# Tuning a minibinder against a Didymodactylos carnosus lectin

The target is a lectin from Didymodactylos carnosus, possibly a single domain of it.

Target sequence: MQELHVNGTPTNCILNQGDVISLDCLGDQRTEFRWLDGFTVNGDVSLLRDPSSTGTKWRVWSHPGSCSISLESLGHIPGKKWLHGNAQDGTVRLEATSANHPDTKWSVVLTDGRYSFFSQSSVAGDKRWLDGVTISGKVVLQPAIQGYSGTQWNVVFR

Starting binder: QRRKIDEKIRSYAGFIEEAKQLLAAQRKQASSLNDAHAKDLMKDLREYIKFLRKKLAKAKRKKRR

All structures and binding changes here are computed predictions, not measurements.

## Trial 1: N34Q

The binder's loop residue N34 rests against target N12 and hydrogen-bonds to its backbone. Where does N34Q stand relative to the incumbent, the best design so far?

Prediction: Behind it. The variant finds no reliable placement. The extra methylene may push the amide past its partner.

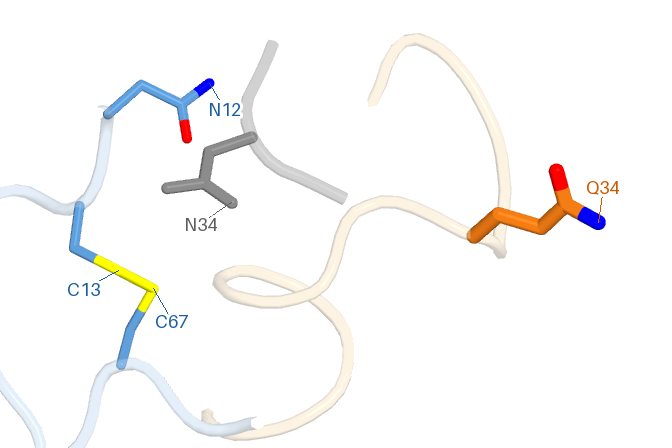
N34Q overlaid on the earlier pose, with the old side chain gray, the new one orange and target N12, C13 and C67 blue. Each close-up shows one of several predicted models, with close polar atoms joined by dashes; the text follows the consensus of the predictions, so the two can differ.

## Trial 2: F15Y+L45E+Y48L

In helix 1, F15 lies against target P143 and A144. In helix 2, L45 has no lasting target contact, while Y48 meets target F118, D126 and R128 and hydrogen-bonds to the D126 and P143 backbones. If we make F15Y+L45E+Y48L, do we lose affinity?

Prediction: Yes, it falls sharply, and the pose becomes uncertain. Losing the Y48 ring is a plausible cause, but the three swaps cannot be separated.

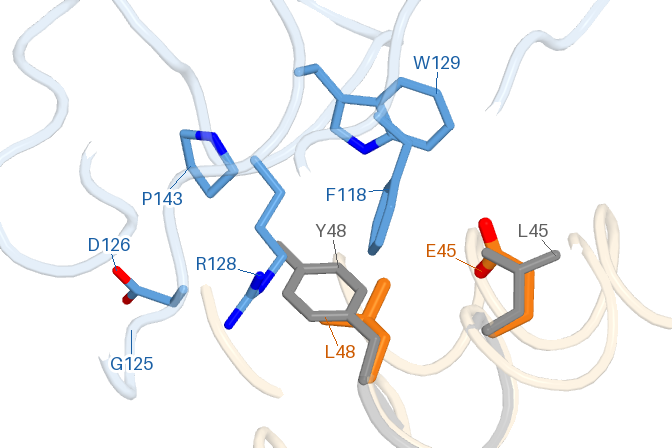
Y48L and L45E overlaid on the earlier pose near target F118, D126 and R128.

## Trial 3: Y48T

Threonine keeps a hydroxyl but lacks the ring Y48 sets against target F118, D126 and R128. Is Y48T deleterious to binding?

Prediction: Yes, severely. No convincing complex emerges. Threonine is probably too short to fill the space.

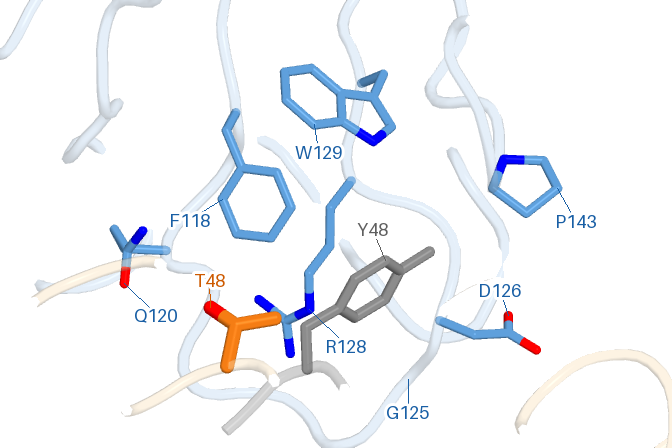
Y48T near target F118, D126, R128 and P143.

## Trial 4: N34F

This swap puts a ring in place of the amide bonded to target N12. Before we order N34F, does it hurt binding?

Prediction: Yes, badly, leaving the docking unresolved. Together with N34Q, this suggests the loop needs a short polar side chain.

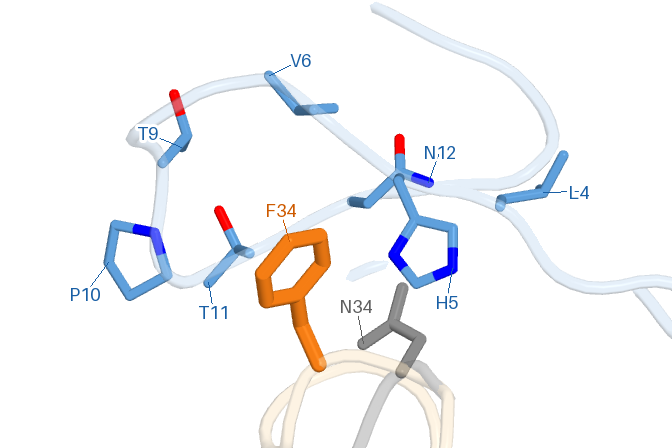
N34F near target T9, P10, T11 and N12.

## Trial 5: E18N

E18, in helix 1, leans on target A144 and I145 and hydrogen-bonds to the I145 and Q146 backbones. Where does E18N stand against the incumbent?

Prediction: Far behind, without a dependable pose. Asparagine is both shorter and uncharged, and either difference could matter.

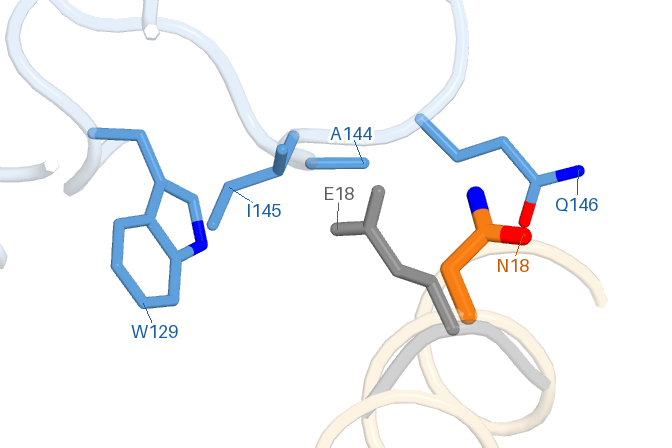
E18N near target A144, I145 and Q146.

## Trial 6: E18Q

Glutamine matches the length with which E18 reaches target I145 and Q146. If we make E18Q, do we lose affinity?

Prediction: Yes, a great deal. The placement is again uncertain, so length alone seems insufficient. A carboxylate offers backbone NH groups two charged acceptors, which an amide cannot.

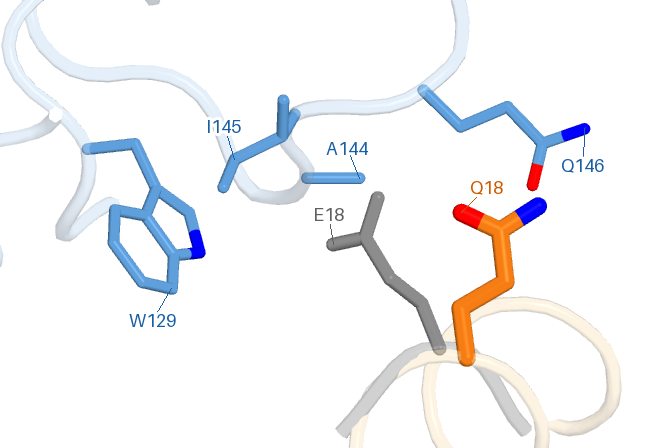
E18Q overlaid on the earlier pose near target A144, I145 and Q146.

## Trial 7: F15A+E18D+L45V

These swaps shorten F15, which touches target P143 and A144, E18, which bonds to target I145 and Q146, and L45, which has no regular partner. Is the combination deleterious?

Prediction: Yes, strongly, and no trustworthy pose remains. Trimming two helix 1 contacts may loosen that side, though no swap can be singled out.

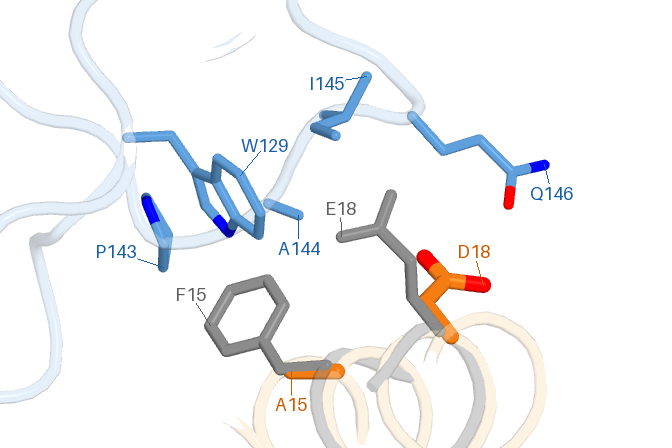
E18D and F15A overlaid on the earlier pose near target P143 through Q146.

## Trial 8: H37N

H37, in helix 2, sits against target I14, C67 and V108 and hydrogen-bonds to the V108 backbone. Before we order H37N, does it hurt binding?

Prediction: No, it helps. N37 keeps the backbone bond and the contacts with I14 and C67. It no longer packs against V108, and binder D40 loses its hydrogen bond to target S66. The smaller amide may fit more comfortably, but the contacts do not explain the gain. H37N joins the incumbent.

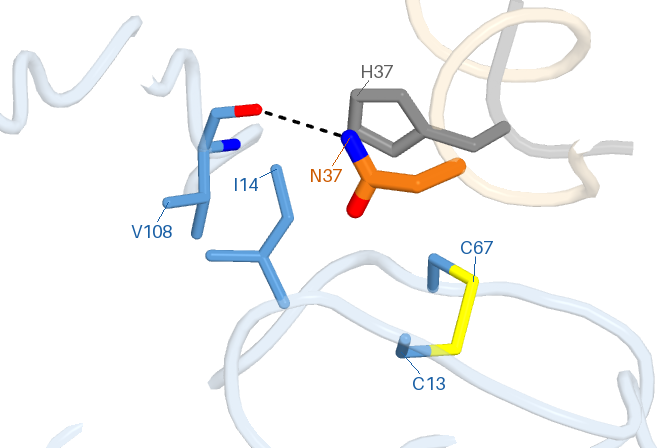
H37N near target I14, C67 and V108.

## Trial 9: D40E

D40, in helix 2, now touches target S66 and bonds to the C67 backbone. Where does D40E stand against the incumbent?

Prediction: Behind it. E40 forms hydrogen bonds to target S66 and Q120 but gives up the C67 bond. The longer chain may suit this close approach less well despite its new partners.

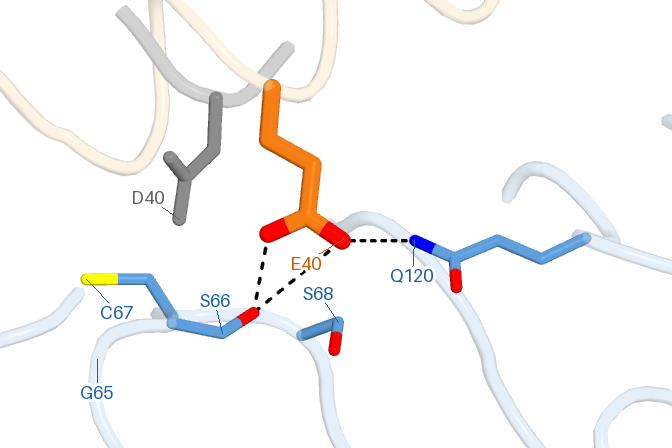
D40E near target S66, C67 and Q120.

## Trial 10: L52R

L52, in helix 2, only grazes target D126. If we make L52R, do we lose affinity?

Prediction: Yes, heavily. A salt bridge to D126 might seem possible, but no credible complex appears. Leucine may support the binder's own helix packing, something its slight target contact would not reveal.

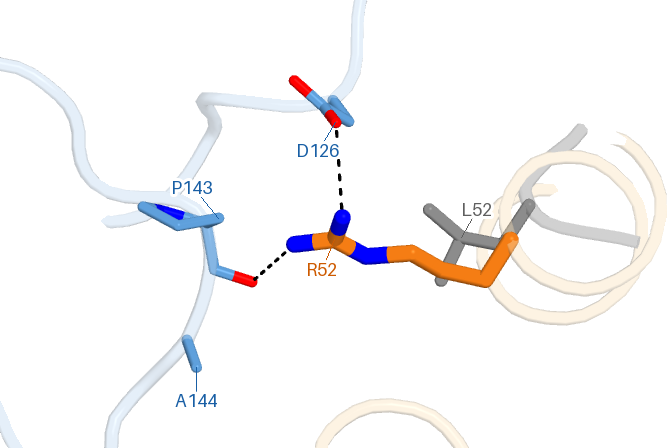
L52R near target D126, P143 and A144.

## Trial 11: A36H+K39N+F51M

Along helix 2, A36 touches target P10, K39 has no persistent contact, and F51 covers target A124, G125 and D126. Is A36H+K39N+F51M deleterious?

Prediction: Yes, markedly. H36 meets target C67 instead, N39 stays unengaged, and M51 misses A124. Binder K55 gains contact with D126, but binder Y12 loses its hold on that residue, and Y48 loses its bond to the D126 backbone. Disturbance around this target loop may be the cost, though blame cannot be assigned to one swap.

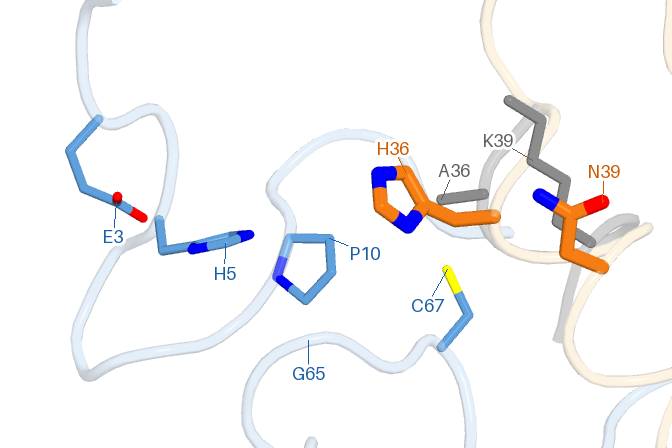
A36H and K39N near target P10, G65 and C67.

## Trial 12: Y48V

Valine offers a small hydrophobic group where Y48 meets target F118, D126 and R128. Before we order Y48V, does it hurt binding?

Prediction: Yes, greatly, with no settled pose. Like threonine, valine probably cannot replace the ring's broad surface.

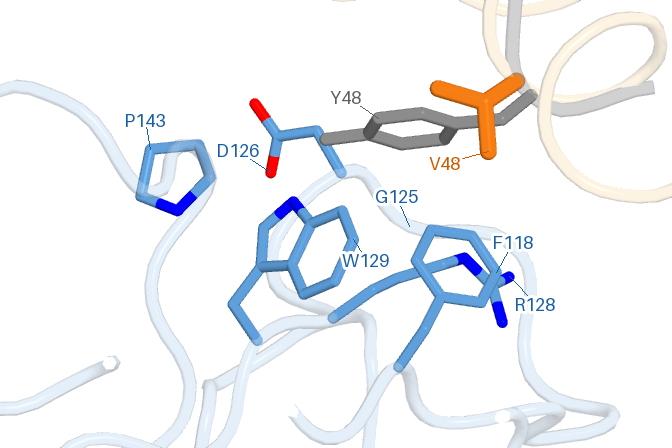
Y48V overlaid on the earlier pose near target F118, D126 and R128.

## Trial 13: F15W+D40S+Y48F

F15 rests on target P143 and A144, D40 meets target S66 and C67, and Y48 combines ring packing with bonds to the target's D126 and P143 backbones. Where does F15W+D40S+Y48F stand against the incumbent?

Prediction: Ahead of it. W15 retains both contacts, and S40 brushes target S66, C67 and S68. F48 keeps the ring packing without the hydrogen bonds, while binder Y12 lets go of D126. The tyrosine hydroxyl therefore looks dispensable here, although the gain belongs to the trio. All three swaps are carried forward.

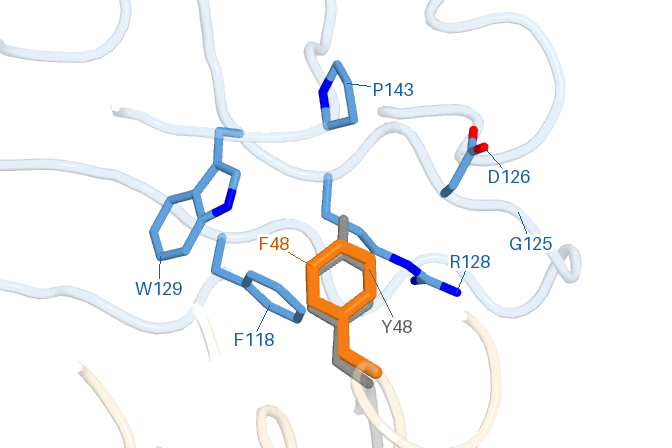
Y48F near target F118, D126, R128 and P143.

## Trial 14: E18P+D35K+D44P

E18 bonds to target I145 and Q146, and the loop residue D35 skims target N12. D44, in helix 2, hydrogen-bonds to target S107 and Q120 and touches F118 and Q120. If we make E18P+D35K+D44P, do we lose affinity?

Prediction: Yes, it drops steeply, and the docking becomes unreliable. A proline in each helix probably disrupts the fold, and the E18 carboxylate is gone too. The effect of D35K is unknown.

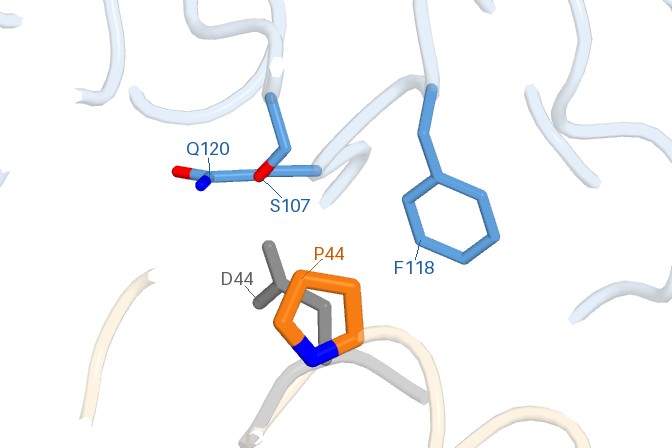
D44P overlaid on the earlier pose near target S107, F118 and Q120.

## Trial 15: E18L

Leucine brings a nonpolar side chain to where E18 lies against target A144 and I145. Is E18L deleterious?

Prediction: Yes, highly. No well-defined complex results. Hydrophobic bulk apparently cannot replace the backbone hydrogen bonds.

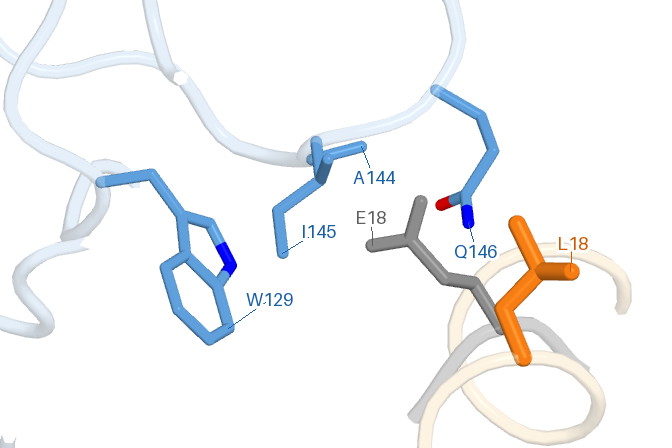
E18L near target A144, I145 and Q146.

## Trial 16: S40Y

S40 makes only light contact with target S66, C67 and S68. Before we order S40Y, does it hurt binding?

Prediction: Yes, considerably. Yet Y40 touches target P10, G65, S66 and C67 and bonds to the G65 backbone, while binder W15 and E18 gain contact with target D126 and Q146, respectively. These additions do not explain the loss. As with D40E, a larger side chain may simply fit poorly.

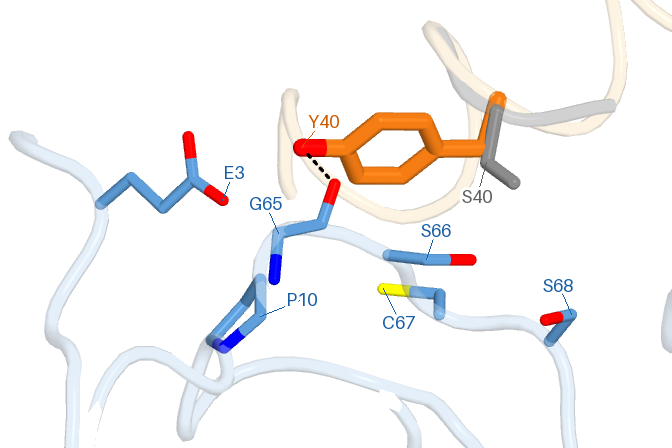
S40Y near target P10, G65, S66 and C67.

## Trial 17: D44V

D44 hydrogen-bonds to target S107 and Q120 beside the ring of F118. Where does D44V stand against the incumbent?

Prediction: Ahead of it. V44 gives up both bonds and touches only F118, while binder W15 gains contact with target D126. Burying a charge beside an aromatic ring may cost more than those bonds repay. D44V joins the incumbent.

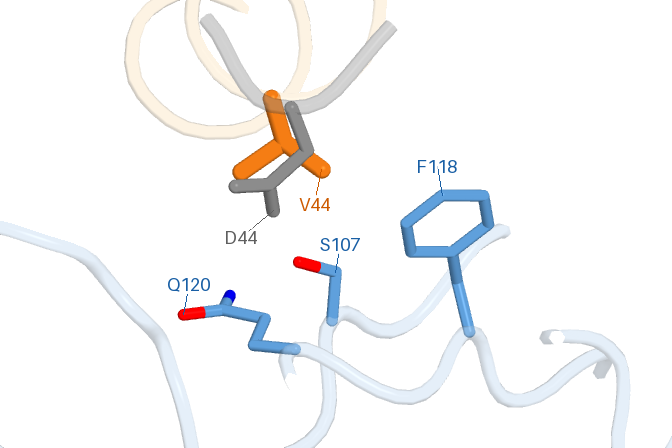
D44V near target S107, F118 and Q120.

## Trial 18: E18D

Aspartate keeps the charge E18 presents to the target's I145 and Q146 backbones, on a shorter chain. If we make E18D, do we lose affinity?

Prediction: Yes, it falls. D18 loses those bonds and merely grazes target A144 and Q146. Binder W15 slips off A144, although binder L22 picks up target V109. Across the swaps at 18, both charge and reach appear necessary.

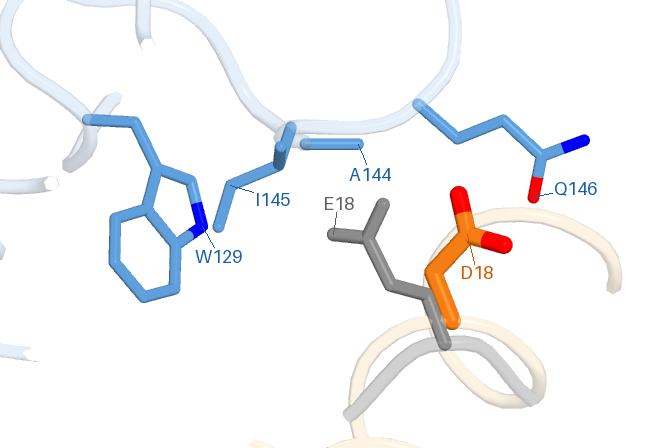
E18D near target A144, I145 and Q146.

## What this target wants

The best design carries F15W+H37N+D40S+D44V+Y48F. It is predicted to bind far better than the start, with a confidently modelled interface.

Final binder: QRRKIDEKIRSYAGWIEEAKQLLAAQRKQASSLNDANAKSLMKVLREFIKFLRKKLAKAKRKKRR

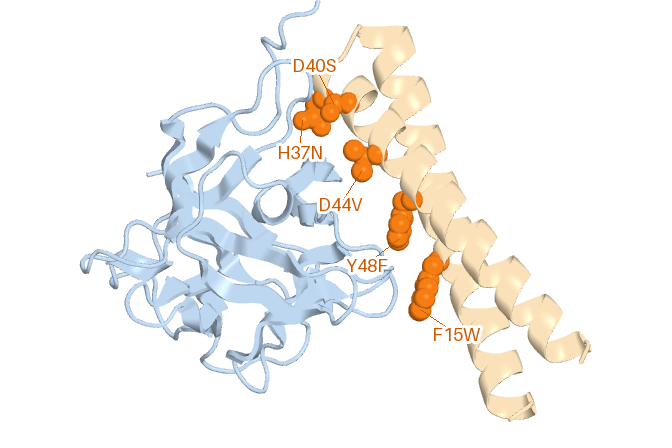
The final complex, with the target pale blue, the binder pale orange and the changed side chains as orange spheres.

On helix 1, the predictions favor glutamate at 18, long and charged enough to bond to the target's I145 and Q146 backbones. Beside it, aromatic W15 covers target D126, P143 and A144.

On helix 2, they favor an aromatic ring at 48 against target F118, D126 and R128, with nonpolar V44 also on F118. Small polar residues suit the other end: in the final model, N37 bonds to the target's I14 and V108 backbones, and S40 to that of S66. Binder L22, L41 and F51 complete the interface on target W129, V109 and the A124 to D126 loop, respectively, though none is tested alone.

The predictions argue against replacing E18, shrinking the ring at 48, enlarging 34 or 40, putting arginine at 52 and, more tentatively, placing proline in the helices. Fit appears to matter more than added contacts, since every improvement here gives up a hydrogen bond.